The target is the ribosomal subunit interface protein from Actinomycetes.

Target sequence, possibly a single domain: MDYIQVSLAEAIPEQARDYASARIGSLDRYAPERIDFAWVNLTSDKAVIHAHARFDLKWVEVQAYAEANTVTEVIDLLRERMRRQLVSMHN

Starting antibody Fv, with heavy (HC) and light (LC) chains each numbered sequentially: VH: QVQLVQSGAEVKKPGASVKVSCKAFGYTFTDSFIHWVRQAPGQGLEWVGWINALFGKTNYAQKFQGRVTMTRDTSISTAYMELSRLRSDDTAVYYCAREPIGTDRLDIWGQGTMVTVSS VL: DIQMTQSPSSVSASVGDRVTIACRASESIFKFLNWYQQRPGKAPQLLIYAASNLQSGVPSRFSGSGSGTDFTLTINSLQPEDFATYYCQQSFGEPYTFGGGTKLEIK

Predicted complex (target, then binder):
């Protein structure tokens, strides 16, 4: 993975950056080819945390969305949804 | 039952290569990573690398870059580790271990393969 | 690389004793820490994953705790079969790395 950008809304604890970078960045190990660039964005609306991720591969992009009541839950759910798409790219 | 079965002990001379096999039973091989971990006599565990069984992508410890090659054959649920340009400090038991996808842990280990490098 | 430091390197204890083994990470690994037991002449076996979860079939006398950088494995009532070497291993960042091991000897 060449680059991962993590964007956190003000209400999201800064500790989420390291967790998101590591958990979403480690998805490179499941991809059939190198992920060139990744974005992760976390926002909150009251008690609900919204997470969106996008991976750019050479010929395709992979996106997922999740929401949950905690940072770790939403990042883990987002990770699982992204992982399933990457694995499904097998011929 | 779920298990990993490794190939038998090897005795090699310095400068040779060794290829160890690890056959999986009782689970879907492609739903895992296979890690290789070695242990020199009387020493601790040293991570060598992993292979993604589905796509064949690998990641090696820097110490082994250029000397190790990990492959797999999904048709027989088998992973391989080949170590080249052997030297006496490569003498160790080499383990394969399963990391099921999404689990972040090594839950099943092979029995180990002793590789002895001596003149 | 994330370095894992175990202490002590060895410990002697009697059957029935409570034993604690420490593991420290060089940077936060959150709860992504596993413990393995290796009996003499055998392959390692997973004991605890995600810092505190017992692997299926592991006796309840084993427990794990900690988060961030400092972790502990505890055996509450040491049994003769617990004579082994114990390894911690982080699974937060690549490469996965092991501690140096703690050899537990039964008096």
């Amino acid at each position: 993975m060449d680059y991962i950008q993590v964007s956190l809304a003000e209400a999201i604890p800064e500790q989420a950056r390291d967790y998101a970078s590591a958990r979403i960045g480690s998805l490179d190990r499941y991809a059939p080819e190198r992920i060139d660039f990744a974005w992760v964005n976390l926002t909150s609306d009251k008690a609900v945390i919204h997470a969106h991720a996008r991976f750019d591969l050479k010929w395709v992009e992979v996106q997922a969305y999740a929401e949950a009541n905690t940072v770790t839950e939403v990042i883990d759910l987002l990770r699982e949804r992204m992982r399933r798409q990457l694995v499904s790219m097998h011929n | 039952q779920v298990q990993l079965v490794q190939s038998g002990a090897e005795v090699k001379k310095p400068g040779a290569s060794v290829k160890v096999s690890c056959k999986a039973f009782g689970y879907t091989f492609t739903d895992s990573f296979i890690h290789w971990v070695r242990q020199a006599p009387g020493q601790g565990l040293e991570w060598v690398g992993w292979i993604n069984a589905l796509f064949g992508k690998t990641n090696y410890a820097q110490k082994f870059q250029g000397r190790v090659t990990m492959t797999r054959d999904t048709s027989i649920s088998t992973a391989y580790m080949e170590l080249s340009r052997l030297r006496s400090d490569d003498t160790a038991v080499y383990y394969c271990a399963r990391e099921p996808i999404g689990t972040d842990r090594l839950d099943i280990w092979g029995q180990g393969t002793m590789v002895t490098v001596s003149s | 690389d994330i370095q894992m430091t175990q202490s002590p390197s060895s410990v002697s204890a009697s059957v029935g004793d409570r034993v604690t083994i420490a593991c420290r990470a060089s940077e936060s690994i959150f709860k992504f820490l596993n413990w393995y037991q290796q009996r003499p002449g055998k392959a390692p076996q997973l004991l605890i994953y995600a810092a505190s979860n017992l692997q299926s079939g592991v006796p309840s006398r084993f427990s794990g705790s900690g988060s961030g950088t400092d972790f502990t494995l505890t055996i509450n009532s040491l049994q003769p079969e617990d004579f082994a070497t114990y390894y911690c291993q982080q699974s937060f960042g690549e490469p996965y790395t092991f501690g140096g091991g703690t050899k537990l000897e039964i008096k």

All structures and binding effects here come from computation, not experiment.

## Round 1: HC F33→W

HC F33→W, in CDR-H1, ranks far worse than the starting design, which remains the template (the best design so far). The phenylalanine lies against target R29 and Y30, whereas the tryptophan variant has no reliable binding pose. The larger ring may not fit the space beside those residues.

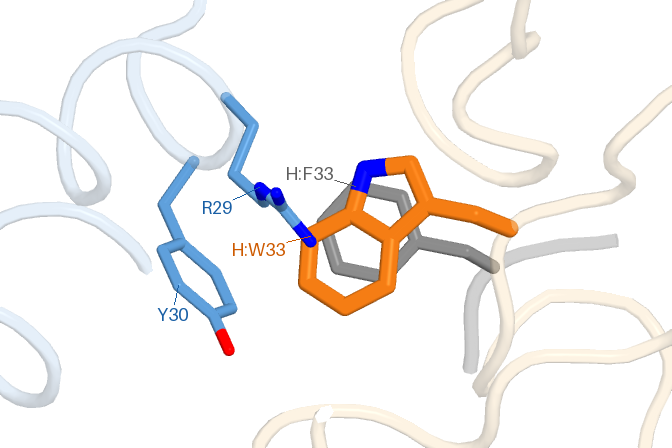
HC F33→W beside target R29 and Y30, with the old side chain gray, the new one orange and target residues blue. Throughout, dashed lines are the polar contacts of just the one model drawn; the text follows the consensus of the predictions, so the two can differ.

## Round 2: HC W50→S and LC F32→Q

With HC W50→S in CDR-H2 and LC F32→Q in CDR-L1, predicted affinity is lower. In the template, HC W50 rests on target R29, and LC F32 on target Y19 and R23. Neither polar replacement keeps a consistent contact. HC N52 and I101 gain contacts around target H90, but HC K57 and G102 lose hydrogen bonds to target A31 and Y30, respectively. Lost aromatic packing is a likely cause, though the cost cannot be divided between the substitutions. Neither is kept.

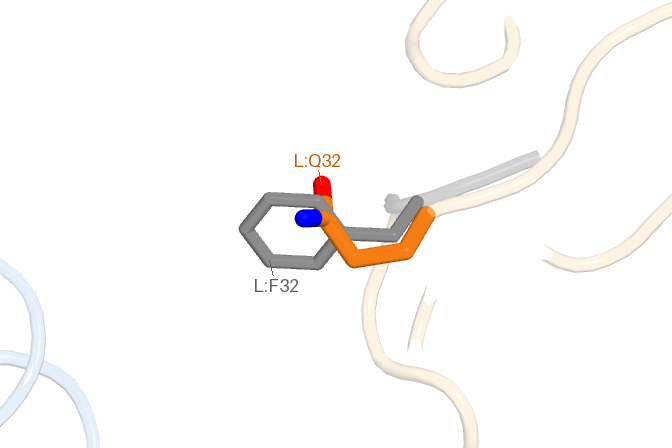
LC F32→Q, with the old binder overlaid on the new pose and no target residue near enough to draw.

## Round 3: HC F33→A

HC F33→A underperforms in silico by a wide margin and is dropped. Alanine removes the ring that covers target R29 and Y30, and the complex can no longer be modelled with confidence. Since both enlarging and shrinking this side chain are costly, the site appears to need a close match in shape.

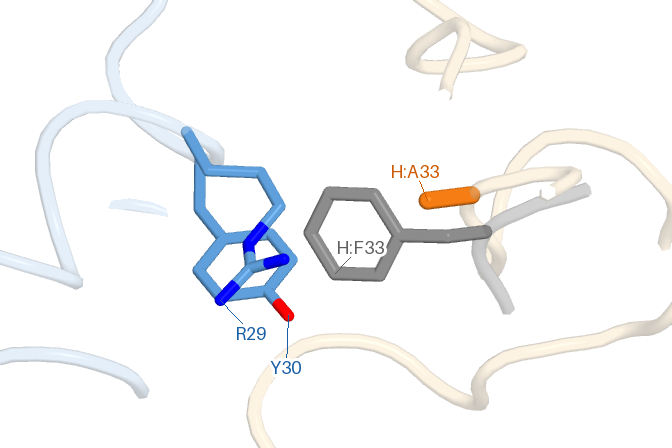
HC F33→A with target R29 and Y30.

## Round 4: HC F55→R and HC I101→V

Pairing HC F55→R in CDR-H2 with HC I101→V in CDR-H3 makes the modelled interaction much weaker, so the template stands. HC F55 normally sits against target Y30, A31, P32 and H90, while HC I101 meets target Y30 and R83. One substitution brings charge to a largely nonpolar patch, and the other trims a hydrophobic side chain. The variant's pose is uncertain, and this round alone cannot separate their effects.

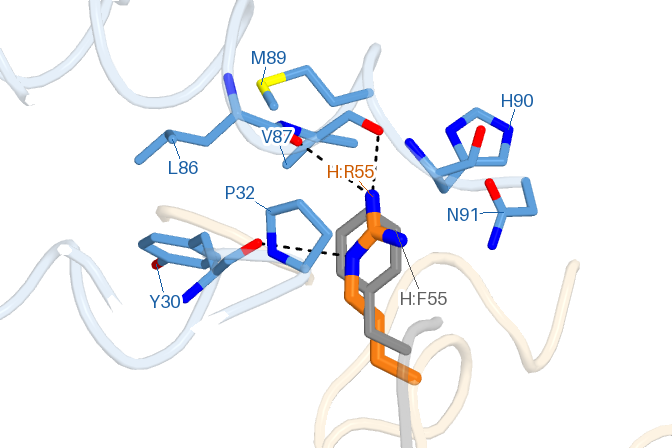
HC F55→R among target residues including Y30, P32, V87 and H90.

## Round 5: HC N52→H

HC N52→H, in CDR-H2, ranks worse and is not retained. The asparagine forms a hydrogen bond to the backbone of target R29, but histidine only grazes target R29 and Y30. Histidine can also form hydrogen bonds, so the problem is probably geometric: a helix backbone has little freedom to adjust to a differently placed donor.

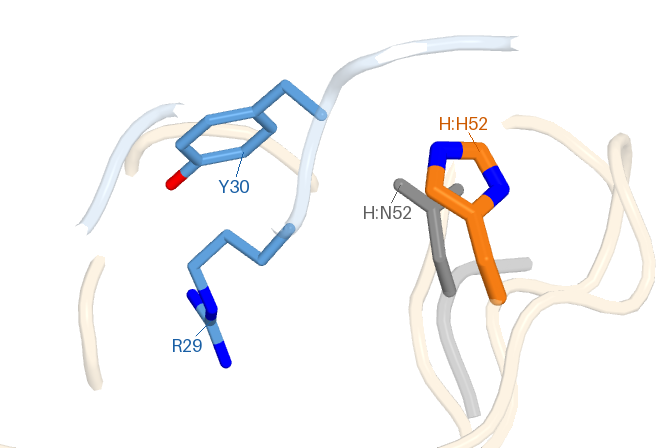
HC N52→H next to target R29 and Y30.

## Round 6: HC F55→R

For HC F55→R alone, predicted affinity is far lower, and the template is unchanged. The aromatic contact with target Y30, A31, P32 and H90 gives way to a complex with no dependable pose. A flexible, charged side chain is probably a poor substitute on this patch. This substitution is enough to cause a loss like that in round 4, leaving the effect of HC I101→V unknown.

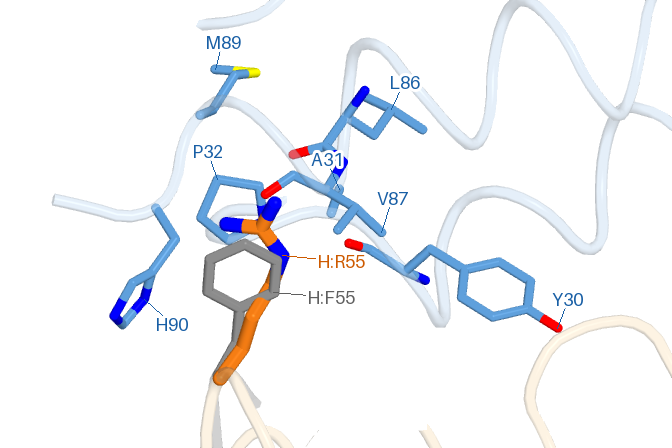
HC F55→R overlaid on the earlier design's pose, near target Y30, A31, P32 and H90.

## Round 7: LC F30→W

LC F30→W, in CDR-L1, outperforms the template in silico. Both rings lie against target Y19, so no new partner accounts for the gain. The broader indole plausibly covers more of the tyrosine on this target helix. The variant becomes the template.

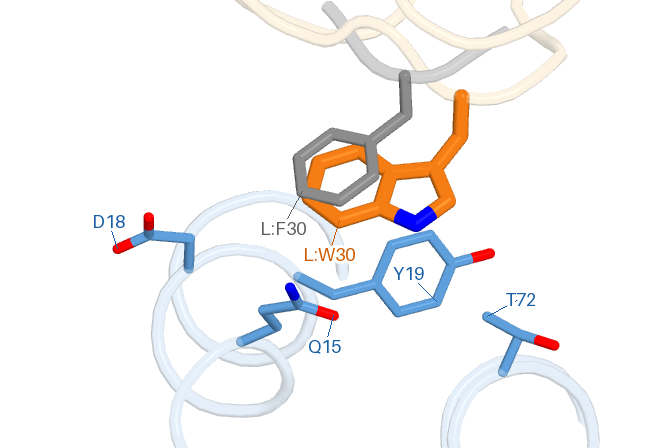
LC F30→W with target Q15, D18, Y19 and T72.

## Round 8: HC F55→T and LC W30→V

HC F55→T together with LC W30→V ranks far worse. In the current template, HC F55 touches target Y30, A31, P32, V87, M89 and H90, and LC W30 covers target Y19. The variant cannot be placed reliably on the target. Short, branched side chains probably cannot span the same surfaces, although either substitution could dominate the loss. Both rings stay.

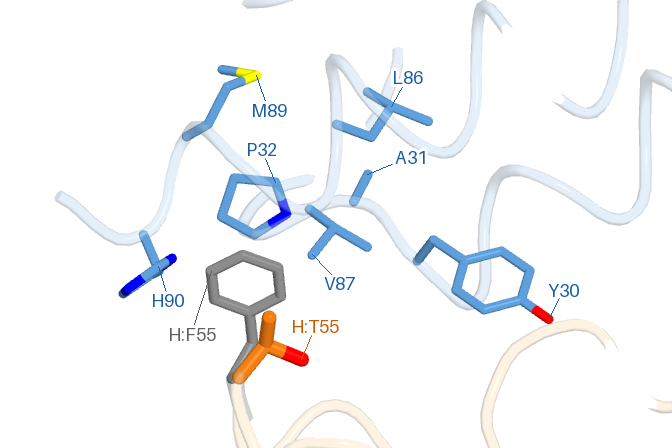
HC F55→T overlaid on the earlier design's pose, near target Y30, P32, V87, M89 and H90.

## Round 9: LC F92→Y

LC F92→Y, in CDR-L3, leaves predicted affinity about the same. Tyrosine meets target Y19, A22 and R23 just as phenylalanine does, and its hydroxyl seems to be accommodated without adding anything useful. The template keeps LC F92.

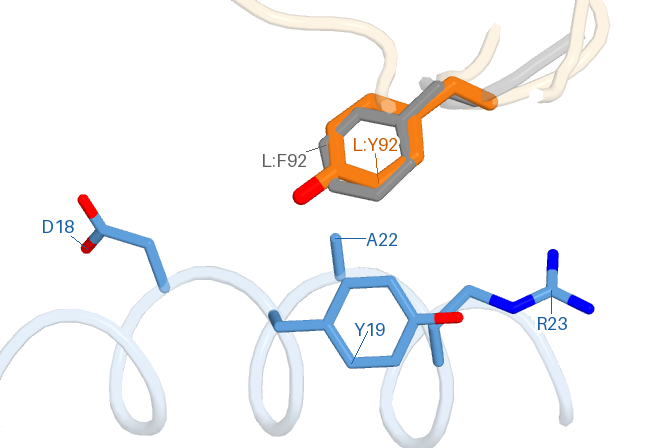
LC F92→Y beside target D18, Y19, A22 and R23.

## Round 10: LC G93→L and LC Y96→W

With LC G93→L and LC Y96→W, both in CDR-L3, the modelled interaction gets stronger. The glycine has no lasting target contact, whereas leucine reaches target A22, whose methyl group suits a nonpolar neighbour. LC position 96 only brushes target R29 with either ring. The new leucine contact is an appealing explanation, but neither substitution is tested alone, so the gain belongs to the pair. Both enter the template.

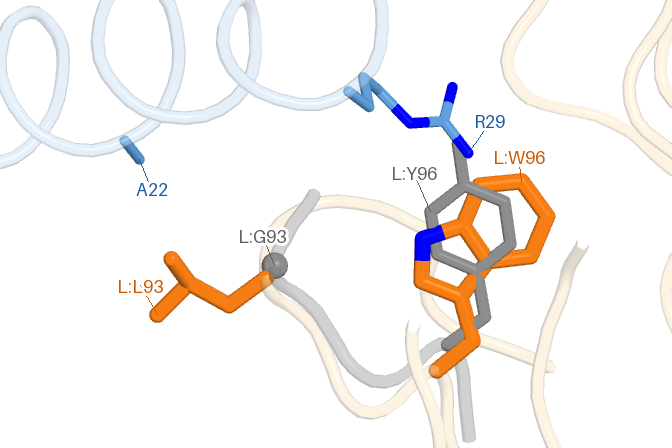
LC G93→L and LC Y96→W with target A22 and R29.

## Round 11: HC L54→V

HC L54→V, in CDR-H2, ranks about level with the template. Valine preserves the contact with target H90, while neighbouring HC F55 loses touch with target V87 at no evident cost. A smaller aliphatic residue seems adequate here, but the template retains leucine.

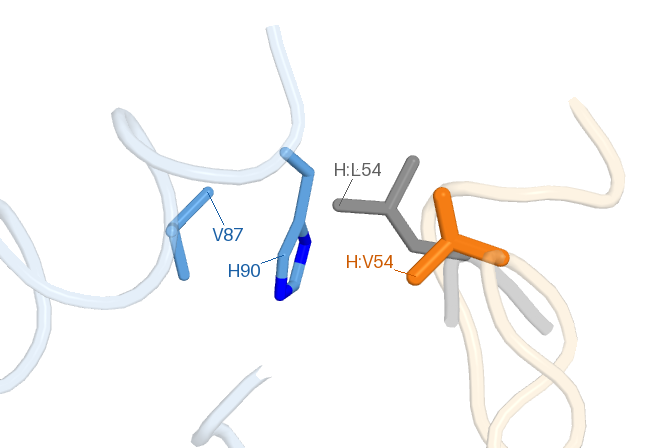
HC L54→V near target V87 and H90.

## Round 12: HC F33→Y

After HC F33→Y, predicted affinity is much lower, and the substitution is discarded. It adds only a hydroxyl to the ring that lies against target R29 and Y30, yet no trustworthy pose results. That group may be crowded, or buried without a hydrogen-bond partner. The same change is neutral at LC F92, which shows how much a conservative substitution depends on its surroundings.

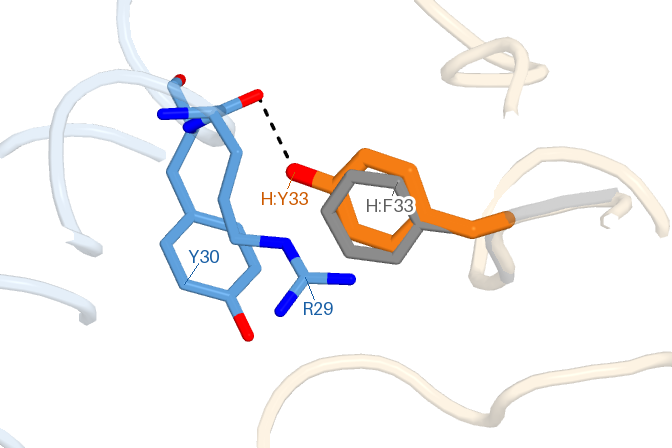
HC F33→Y beside target R29 and Y30.

## Round 13: HC F33→L and HC D104→R

Combining HC F33→L with HC D104→R in CDR-H3 underperforms heavily in silico. Leucine replaces the flat ring against target R29 and Y30, and arginine reverses the charge that forms a salt bridge with target R23. Poorer packing and charge repulsion are both plausible, but the pose is too uncertain to say. Given the sensitivity of HC F33, the pair does not establish that HC D104 is essential. Neither substitution goes forward.

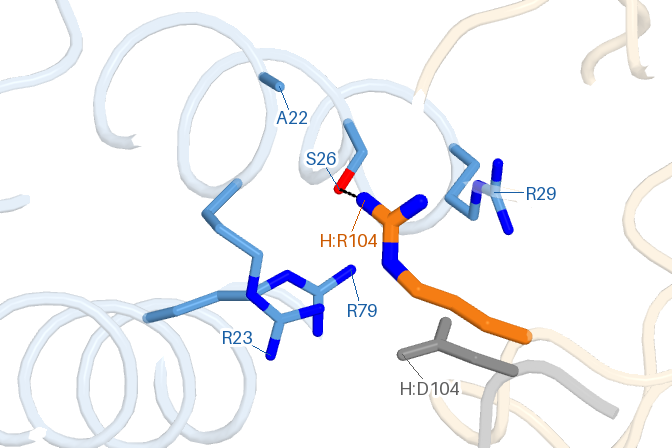
HC D104→R with target A22, R23, S26, R29 and R79.

## Round 14: HC I101→F

HC I101→F gives higher predicted affinity and joins the template. Isoleucine contacts target Y30 and R83; phenylalanine keeps the first and exchanges the second for target V87. HC L54 also gains contact with that valine. The ring may help close a hydrophobic cluster spanning the two target helices that carry Y30 and V87.

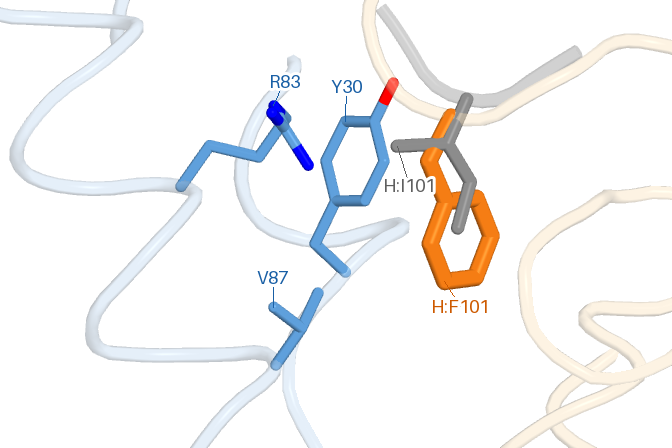
HC I101→F among target Y30, R83 and V87.

## Round 15: LC F92→L

With LC F92→L, the modelled interaction is essentially unchanged. Leucine keeps target A22 but loses target Y19 and R23, while LC W30 picks up target D18. The new contact may compensate, or the lost ones may contribute little. Along with round 9, this suggests a tolerant position. Phenylalanine stays in the template.

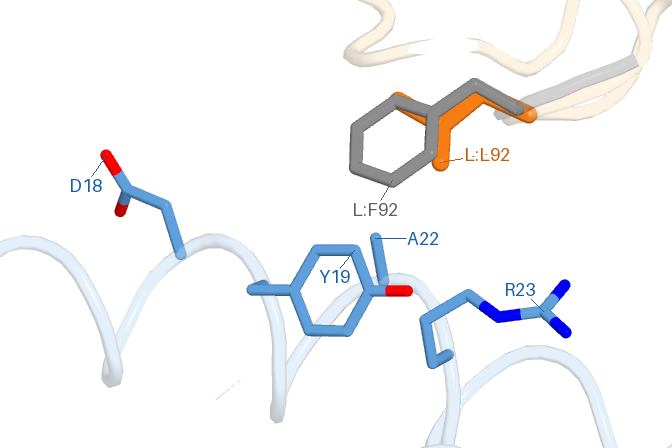
LC F92→L next to target D18, Y19, A22 and R23.

## Round 16: HC L54→Y and HC E99→L

The variant carrying HC L54→Y and, in CDR-H3, HC E99→L ranks worse and is set aside. Tyrosine stays against target H90 and adds a hydrogen bond to its backbone, but both this position and HC F55 lose target V87. Leucine cannot reproduce the salt bridge from HC E99 to target R29 and hardly reaches that residue. The bridge from LC E94 to the same arginine also disappears, although HC D104 forms one. Disrupted charge pairing may drive the loss, but the tyrosine could contribute too.

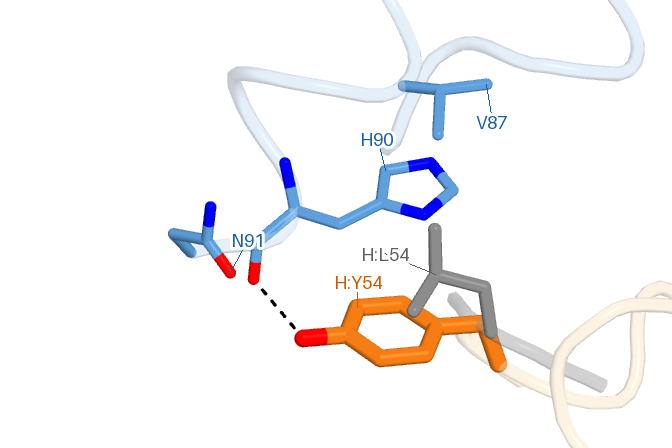
HC L54→Y with target V87, H90 and N91.

## Round 17: HC N52→D

HC N52→D makes the modelled interaction far weaker, and the template keeps asparagine. The hydrogen bond to the backbone of target R29 is reduced to a glancing contact. HC L54 and F55 also lose target V87, and HC F55 loses target Y30. Aspartate has nearly the same shape as asparagine but carries a charge and lacks the amide donor. Taken with the histidine result, this suggests that a precisely placed donor helps seat CDR-H2.

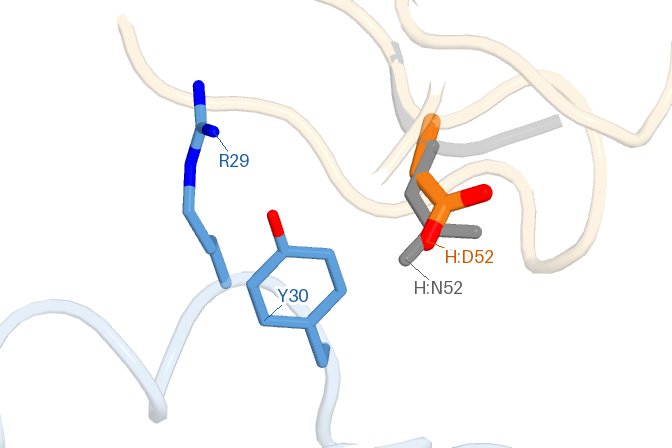
HC N52→D beside target R29 and Y30.

## The resulting design

The best design is the template from round 14, which carries LC F30→W, LC G93→L, LC Y96→W and HC I101→F. It ranks far better than the start, and its interface is predicted with confidence.

Final sequence: VH: QVQLVQSGAEVKKPGASVKVSCKAFGYTFTDSFIHWVRQAPGQGLEWVGWINALFGKTNYAQKFQGRVTMTRDTSISTAYMELSRLRSDDTAVYYCAREPFGTDRLDIWGQGTMVTVSS VL: DIQMTQSPSSVSASVGDRVTIACRASESIWKFLNWYQQRPGKAPQLLIYAASNLQSGVPSRFSGSGSGTDFTLTINSLQPEDFATYYCQQSFLEPWTFGGGTKLEIK

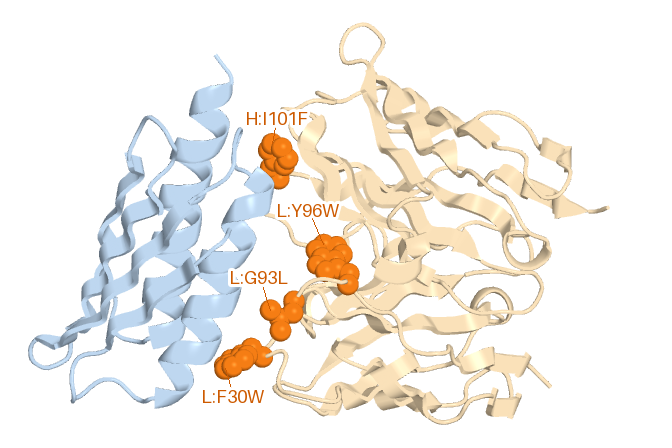
The whole final complex, with the target pale blue, the binder pale orange and side chains that differ from the start as orange spheres.

## What the predictions favor

The predictions favor a close fit around target R29 and Y30. That means phenylalanine at HC 33, asparagine at HC 52 to meet the target backbone, and phenylalanine at HC 55 to reach from target Y30 and P32 across to V87 and H90. Every single substitution tried at these positions lowers predicted affinity.

Around this core, larger hydrophobic side chains are favored at particular sites: tryptophan at LC 30 against target Y19, phenylalanine at HC 101 against target Y30 and V87, and LC L93 paired with LC W96. There is more freedom at LC 92, where phenylalanine, tyrosine and leucine rank alike, and at HC 54, which accepts leucine or valine.

The best model also matches charges. HC E99 and LC E94 pair with target R29, HC D104 with target R23 and R79, HC K57 with target D28, and LC K31 with target D76. These residues and the rings of HC W50 and LC F32 look worth keeping, though none is tested in isolation.

To preserve predicted affinity, avoid resizing or hydroxylating HC F33, putting a positive charge at HC 55, or replacing the amide of HC N52, and be cautious about removing the acids that face the target's arginines.